# Mutating a nanobody against a bacterial SDR family oxidoreductase

Target, a bacterial SDR family oxidoreductase: MKSGRGRGFFQANVADELAVADMVAAIDAELGLIDLLVTNAAVSMQAGHSTLDLDDFRRIMATNVEGTLIPIMAVKDGMVSRGFGGIVCVASVAGLRPRPLGITYSTSKAAVVALARNFAAALGPEVRVNCVAPGLIETDMIAGLDPDVQDAMRDEAFVKRLGQPEDIAEAIVFLLSDKASFVSGQTFVADGGRITLP

Starting nanobody (numbered sequentially, not by an antibody scheme): EVQLVESGGGVVQPGGSLRLSCVASRIPFEFSWMAWYRQTPGNQRDWLATISDLGTQVYADSVKGRFTVSRDNAKNTVYLQMNSLRPEDTALYYCRDLLGDYWGQGTLVTVSS

Co-folded model of the target and the binder:
Amino acid sequence: MKSGRGRGFFQANVADELAVADMVAAIDAELGLIDLLVTNAAVSMQAGHSTLDLDDFRRIMATNVEGTLIPIMAVKDGMVSRGFGGIVCVASVAGLRPRPLGITYSTSKAAVVALARNFAAALGPEVRVNCVAPGLIETDMIAGLDPDVQDAMRDEAFVKRLGQPEDIAEAIVFLLSDKASFVSGQTFVADGGRITLP
Amino acid sequence: EVQLVESGGGVVQPGGSLRLSCVASRIPFEFSWMAWYRQTPGNQRDWLATISDLGTQVYADSVKGRFTVSRDNAKNTVYLQMNSLRPEDTALYYCRDLLGDYWGQGTLVTVSS
């Protein structure tokens, strides 16, 4: 939509269905209907098999999985009825390969990939749904590490550099754009080639 | 809560060897970049060695050829094999999870005759 370029801040716990519904209604009233959605709800929790805690598991699933599902639920019907929509979920390589020390987090991210795939099937042809799985992104913390360590991080990627936030943003913009009109249900690994999947 | 616990420090004569261990809990160890640092009194912690989740090893020039970093993901453990030890290697040795920015409490290595 080519309406105004308003920008707003609307605070909601994405795992709270009523809060998200209120947020969407406020956005609709102030800025207009939502045609494009990016979900990036994430809490990291590290646990191997001997340190699992069921309450931590429930919290991670609520934040990462329900926090992805609920915003989609809030916008999907409107997108379908208008005949147009795009959704990108931020996933993780952790949801795409086994992680014995990341059981809870990796399970939650595998569920995000599954949500995106299933919504792509259910909401097509009107709405496309995809994931982006980012690699290592340059941060102030990484910039403070020894130069030889930073070189090793860069060398592990085929493109021989760390990602920038802009690299991920460009992937998201592409997946949401009409240029990706034949891409739905896919996970786009944007890590410079550090991790390849069969 | 995250815990990194170093062990294996002690007193050794010059030319000797020690193997340090760091057992990690509640970090995503198989995605972690694990590192060893050391510190002498009044100084900053010096980086010594790093091992990536893919097994890539990187060493400071001061320890190349004498120290070897390795990891055992089944045991959530990173190791530092220290050979040909010198009195200047005397320090408090720390492991660090680079991406999570967590530190252990340290294990003391003393190299003296």

Every structure and every gain or loss in affinity described here is computed, not measured.

## Threonine 50 to tyrosine and threonine 56 to lysine

This CDR2 mutant is predicted to bind far more weakly than the starting design, which remains the running best. The binder's Thr50 rests against target Val149, and its Thr56 hydrogen-bonds to target Glu156. The mutant cannot be placed reliably on the target. Lysine complements glutamate in charge, but these larger side chains may not fit where the threonines do.

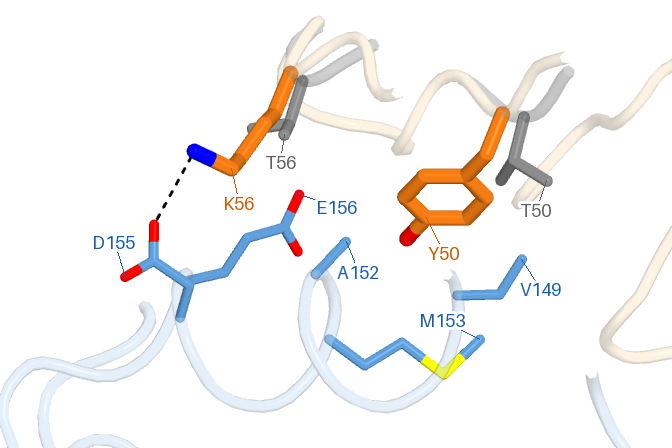
Threonine 50 to tyrosine and threonine 56 to lysine, with old side chains gray, new ones orange and target residues, including Val149 and Glu156, blue. Throughout, dashed lines are the polar contacts of just the one model drawn; the discussion ignores those that don't recur across predictions.

## Arginine 26 to tyrosine and serine 52 to histidine

These mutations are expected to reduce affinity sharply. The binder's Arg26, in CDR1, only grazes target Gln46 and Thr51, whereas Ser52, in CDR2, hydrogen-bonds to target Glu156. No dependable binding mode emerges, perhaps because a histidine ring cannot stand in for that compact hydroxyl.

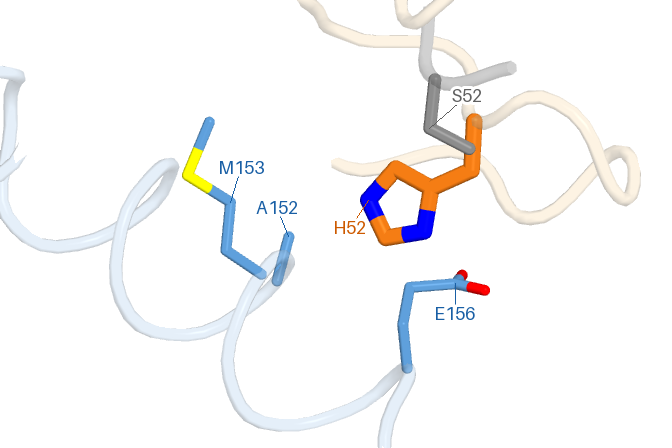
Serine 52 to histidine, with target Ala152, Met153 and Glu156.

## Phenylalanine 31 to tryptophan and valine 58 to asparagine

Much weaker binding is predicted for this pair. The binder's Phe31 lies against target Ala94 and Arg99, and its Val58 against target Asp148. The mutant's position is too uncertain to show new contacts, so the cause could be tryptophan's bulk, asparagine's polarity or both.

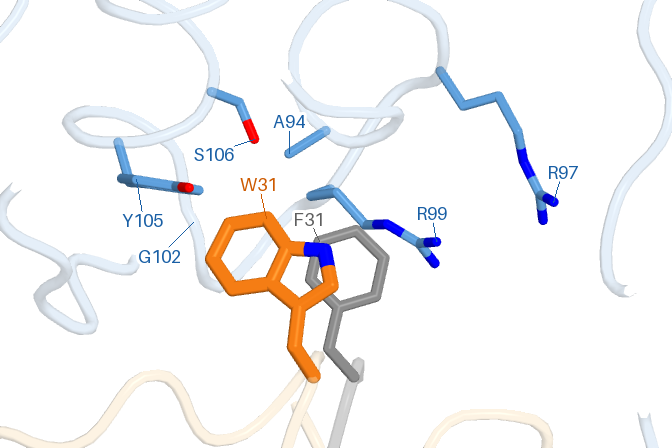
Phenylalanine 31 to tryptophan, with target Ala94, Arg99 and Tyr105.

## Arginine 26 to isoleucine and phenylalanine 31 to methionine

This mutant is predicted to bind more tightly and becomes the running best. Binder Ile26 is as peripheral as the arginine, but Met31 trades target Ala94 and Arg99 for Gly135 and Leu136, a nonpolar patch that plausibly suits methionine. Binder Glu30 leaves target Pro100 and Leu101 and hydrogen-bonds to Ser92. The rearranged CDR1 may explain the gain, though neither mutation is tested alone.

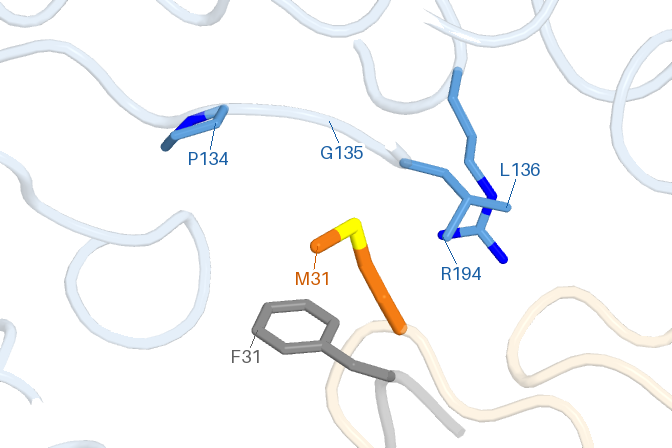
Phenylalanine 31 to methionine, with target Gly135 and Leu136 and the old binder overlaid on the new pose.

## Serine 52 to asparagine and arginine 96 to threonine

Together, these are expected to reduce affinity greatly, and the complex has no trustworthy arrangement. In the running best, Ser52 bonds to target Glu156, while Arg96 in CDR3 just brushes target Met141 and Leu145. Asparagine can donate hydrogen bonds too, so size or geometry may matter at position 52.

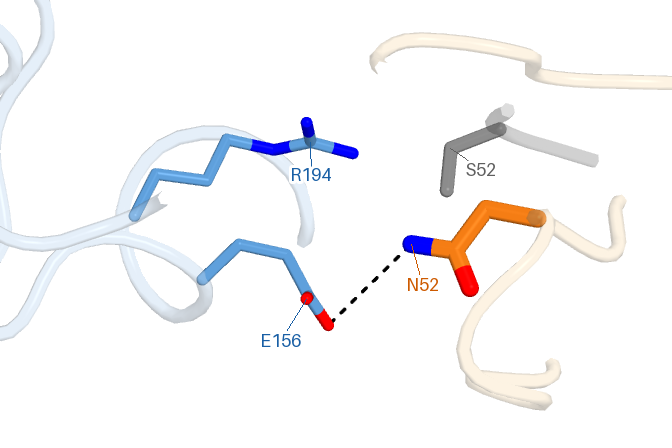
Serine 52 to asparagine, with target Glu156 and Arg194.

## Isoleucine 27 to threonine, serine 52 to arginine and aspartate 53 to glutamate

The triple mutant is predicted to bind far more weakly, with no settled placement. It alters binder residues that contact target Leu101, hydrogen-bond to Glu156 and form a salt bridge with Arg194, respectively. Every larger residue tried at position 52 accompanies a steep loss, suggesting limited room, although other mutations are always present.

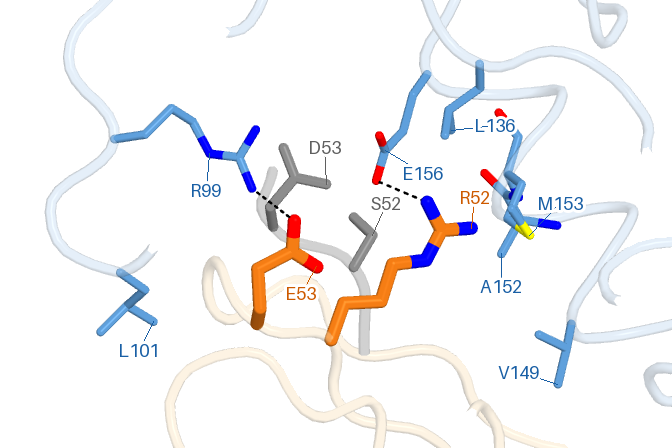
Serine 52 to arginine and aspartate 53 to glutamate, with target Arg99 and Glu156.

## Isoleucine 26 to lysine and leucine 54 to serine

The expected result is a large reduction in affinity. Binder Lys26 scarcely reaches target Gln46. In CDR2, Leu54 covers target Glu156, Arg194 and Ile195, whereas Ser54 offers only a hydrogen bond to Glu156. The nanobody shifts, bringing its Asp53 near the like-charged Glu156. The new bond apparently cannot make up for the lost packing.

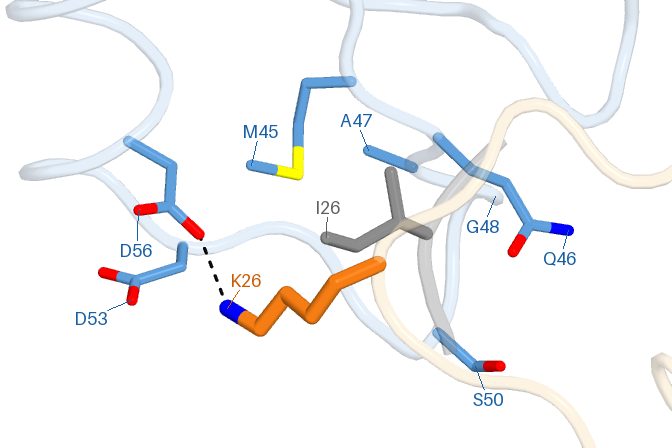
Isoleucine 26 to lysine, with target Gln46, Asp53 and Asp56.

## Isoleucine 26 to arginine and phenylalanine 29 to serine

These CDR1 mutations are expected to enhance affinity, giving a new running best. The restored Arg26 now forms salt bridges with the target's Asp53 and Asp56 and a backbone hydrogen bond with Gln46. Binder Phe29 hardly meets target Arg99, but Ser29 bonds backbone to backbone with target Gln46. Binder Glu30 also gains a salt bridge with target Arg99. Since Arg26 does little in the starting design, the small serine may help the loop bring it into reach.

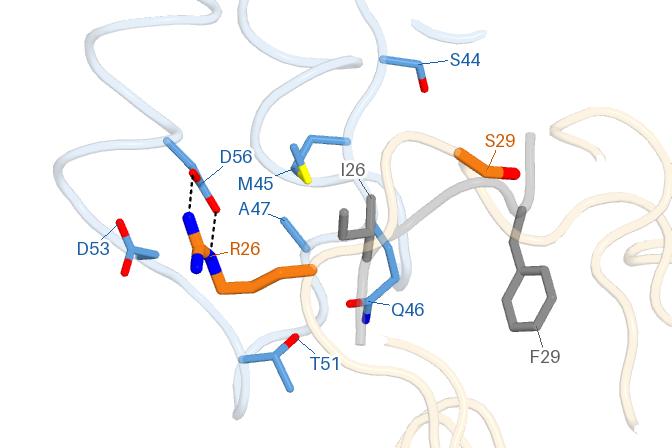
Isoleucine 26 to arginine and phenylalanine 29 to serine, with target Gln46, Asp53 and Asp56.

## Serine 29 to phenylalanine, methionine 31 to phenylalanine and aspartate 101 to asparagine

This combination is predicted to bind much more weakly. Binder Phe29 finds no lasting contact, and Phe31 lies against target Ala94 and Arg99, where Met31 touches Gln46 and Leu101. Binder residues 26, 27 and 29 lose their backbone bonds with target Gln46, the likeliest cost. Asn101 in CDR3 preserves the aspartate's contact with target Met141.

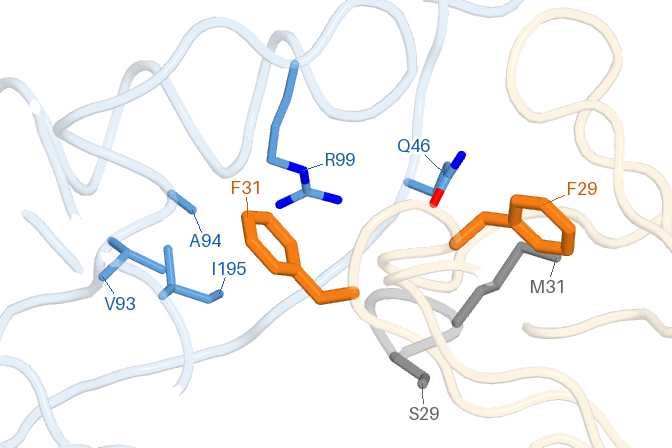
Serine 29 and methionine 31 to phenylalanine, with target Gln46, Ala94 and Arg99 and the old binder overlaid on the new pose.

## Arginine 26 to glutamine and tryptophan 33 to arginine

A steep reduction in affinity is expected, and the mutant's docking is unresolved. Glutamine lacks the charge that pairs binder Arg26 with the target's aspartates. Binder Trp33 spreads across Ala152, Met153 and Glu156 on a target helix, a partly nonpolar surface that probably suits a broad ring better than a charged chain.

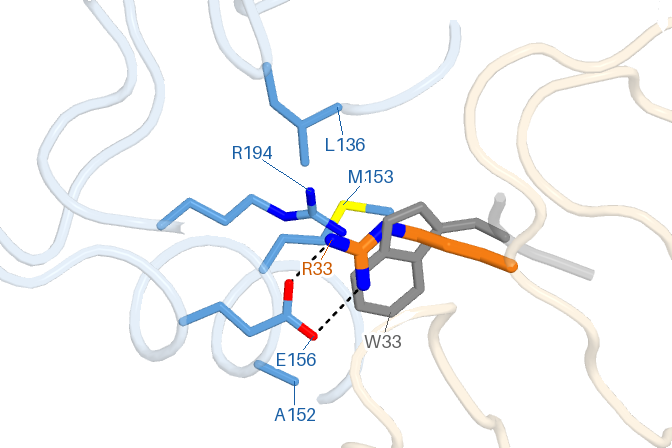
Tryptophan 33 to arginine, with target Ala152, Met153 and Glu156.

## Proline 28 to isoleucine and threonine 50 to tyrosine

Here the nanobody is predicted to bind more weakly. Binder Pro28 skims target Ser44 and Met45, while Ile28 gains a backbone hydrogen bond with Ser44. However, binder Arg26 and Ser29 lose their bonds to target Gln46, perhaps because the proline helps shape CDR1. Tyr50 keeps the threonine's contact with target Val149, so tyrosine there does not by itself rule out a defined complex.

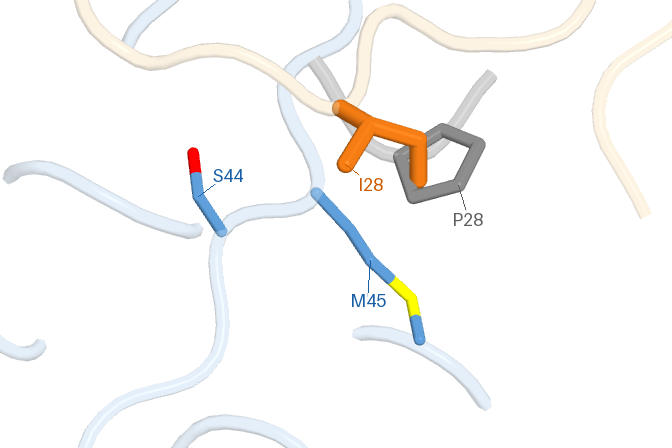
Proline 28 to isoleucine, with target Ser44 and Met45.

## Serine 29 to leucine and aspartate 101 to glutamate

These mutations are expected to reduce affinity substantially. Binder Leu29 gives up the serine's bond with target Gln46 and merely grazes Pro100. The nanobody moves, and its Glu30 loses the salt bridge with target Arg99. Binder Glu101 still meets target Met141, making bulk at position 29 the more plausible cause.

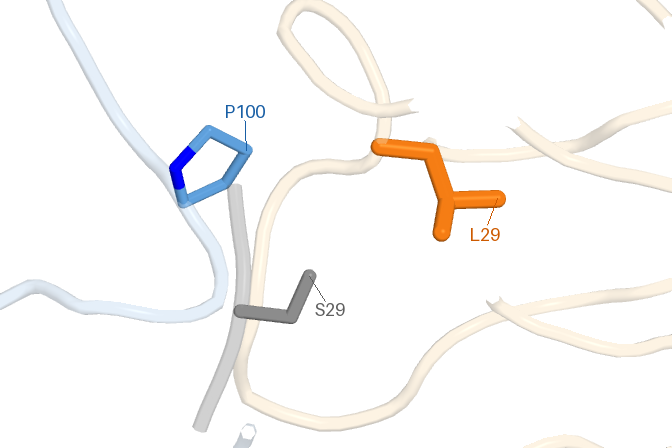
Serine 29 to leucine, with target Pro100 and the old binder overlaid on the new pose.

## Proline 28 to asparagine and serine 29 to phenylalanine

The prediction for this mutant is far weaker binding. Binder Asn28 is as marginal as the proline, and Phe29 again has no stable partner. Binder residues 26, 29 and 31 lose interactions with target Gln46, which new contacts between binder Glu30 and target Leu101 apparently cannot offset.

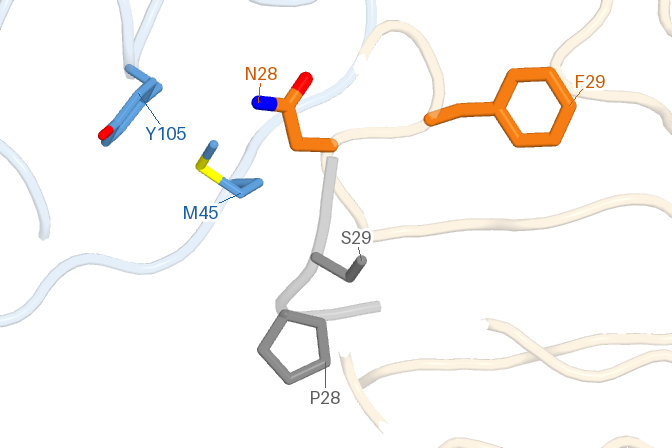
Proline 28 to asparagine and serine 29 to phenylalanine, with target Met45 and Tyr105 and the old binder overlaid on the new pose.

## Arginine 26 to threonine and leucine 54 to alanine

Shortening both side chains is expected to reduce affinity drastically. Binder Thr26 forfeits the salt bridges and only skims target Met45 and Gln46. Binder Ala54 loses target Arg194 and Ile195 and hardly reaches Glu156. Either loss could account for the drop.

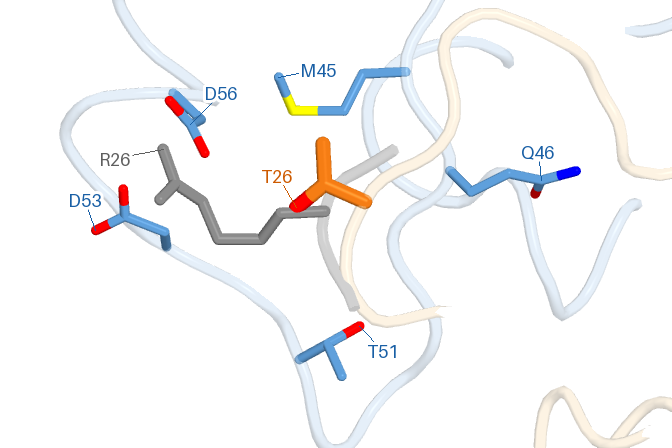
Arginine 26 to threonine, with target Gln46, Asp53 and Asp56.

## Arginine 26 to glutamine and leucine 99 to phenylalanine

This mutant is predicted to bind more weakly. Binder Gln26 keeps the backbone bond with target Gln46 but not the salt bridges. In CDR3, Phe99 adds target Met153 to the leucine's partners, Leu136 and Ile142, seemingly without compensating. Because the complex stays defined with Gln26, the earlier, larger loss probably owes much to Arg33.

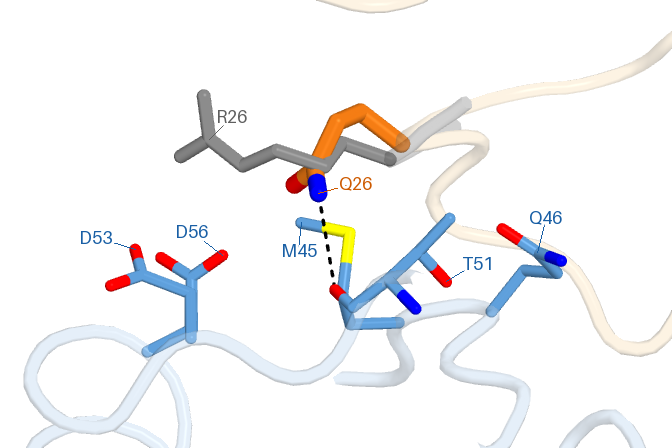
Arginine 26 to glutamine, with target Gln46, Asp53 and Asp56.

## Leucine 54 to tyrosine and aspartate 101 to valine

Far weaker binding is predicted. Binder Tyr54 hydrogen-bonds to target Arg97 and still touches Glu156 and Arg194, but loses the leucine's contact with Ile195. Binder Val101 stays against target Met141. Meanwhile, binder Arg26 and Ser29 lose their bonds to target Gln46, a change that the local contacts do not explain.

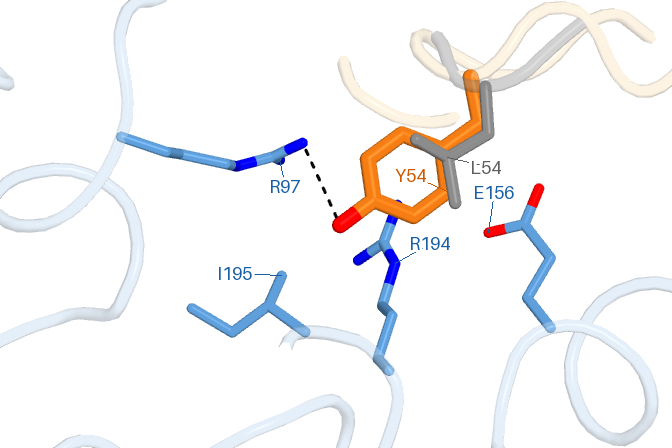
Leucine 54 to tyrosine, with target Arg97, Glu156, Arg194 and Ile195.

## Serine 32 to tyrosine, threonine 50 to isoleucine and threonine 56 to serine

The three mutations are expected to reduce affinity. Binder Tyr32 leans on target Arg99 in place of the serine's hydrogen bond, and binder Glu30 loses its salt bridge to that arginine. Ile50 and Ser56 preserve their contacts with target Val149 and Glu156, so the disturbance around Arg99 seems the likelier cause.

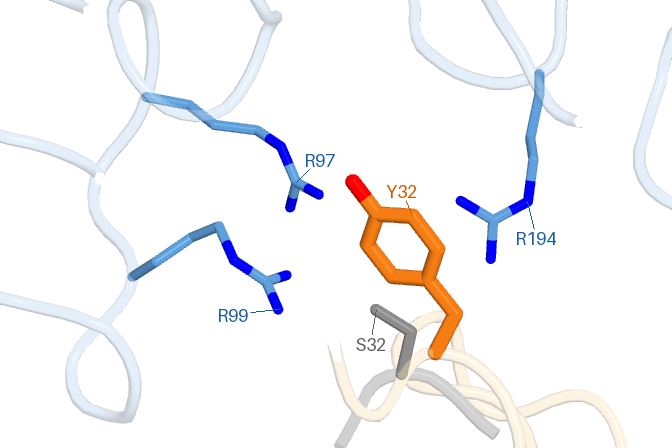
Serine 32 to tyrosine, with target Arg97, Arg99 and Arg194.

## Methionine 31 to phenylalanine, leucine 99 to isoleucine and glycine 100 to serine

This mutant is predicted to bind more tightly and becomes the running best. Binder Met31 touches target Gln46 and Leu101; Phe31 instead settles against Gly135, Leu136 and Arg194, with a backbone bond to Gln46. With Ser29 present, the ring thus occupies a different site than it does alongside Phe29. Binder Ile99 touches target Leu136 and Ile142 more lightly than leucine, and Ser100, like glycine, makes no persistent contact. Phe31 is a plausible contributor, but its effect is not isolated.

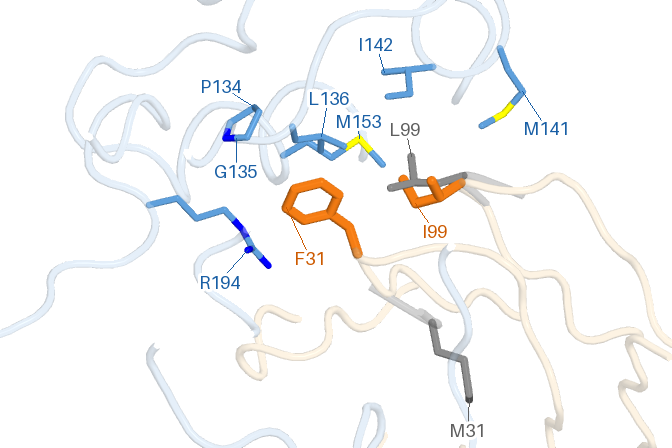
Methionine 31 to phenylalanine and leucine 99 to isoleucine, with target Gly135, Leu136, Ile142 and Arg194 and the old binder overlaid on the new pose.

## The final design

The last mutant is the best overall, predicted to bind far more tightly than the start through a confidently modelled interface. Its net mutations are phenylalanine 29 to serine, leucine 99 to isoleucine and glycine 100 to serine.

Final sequence: EVQLVESGGGVVQPGGSLRLSCVASRIPSEFSWMAWYRQTPGNQRDWLATISDLGTQVYADSVKGRFTVSRDNAKNTVYLQMNSLRPEDTALYYCRDLISDYWGQGTLVTVSS

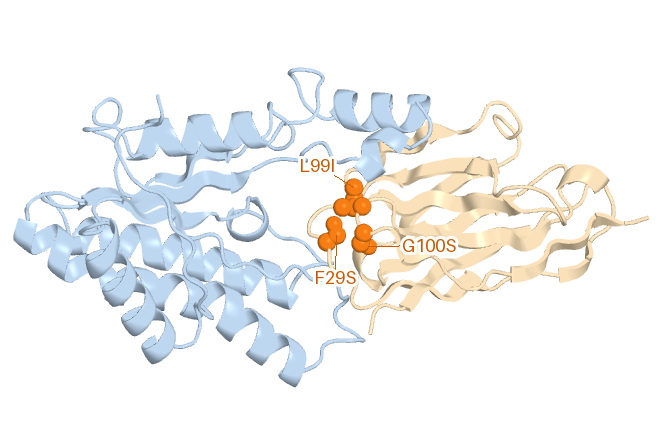
The whole final complex, with the target pale blue, the binder pale orange and side chains that differ from the start as orange spheres.

## What this target wants from a binder

The predictions favor a CDR1 whose backbone hydrogen-bonds with target Gln46. That arrangement goes with a small serine at binder position 29, proline at 28 and an Arg26 that reaches target Asp56. Binder Glu30 bonds with target Ser92 and Tyr105, while Phe31 covers the nonpolar patch at target Gly135 and Leu136.

On the target helix spanning Val149 to Glu156, they favor the broad ring of binder Trp33, threonine at 50 and compact hydroxyls at 52 and 56 for Glu156. Beside these, the binder's acidic Asp53 pairs with target Arg99 and Arg194, and its aliphatic Leu54 reaches target Ile195.

The predictions argue against bulk at binder positions 29, 32 and 52, arginine at 33, and smaller or aromatic replacements for Leu54. Because the mutations always come in groups, these preferences remain inferences.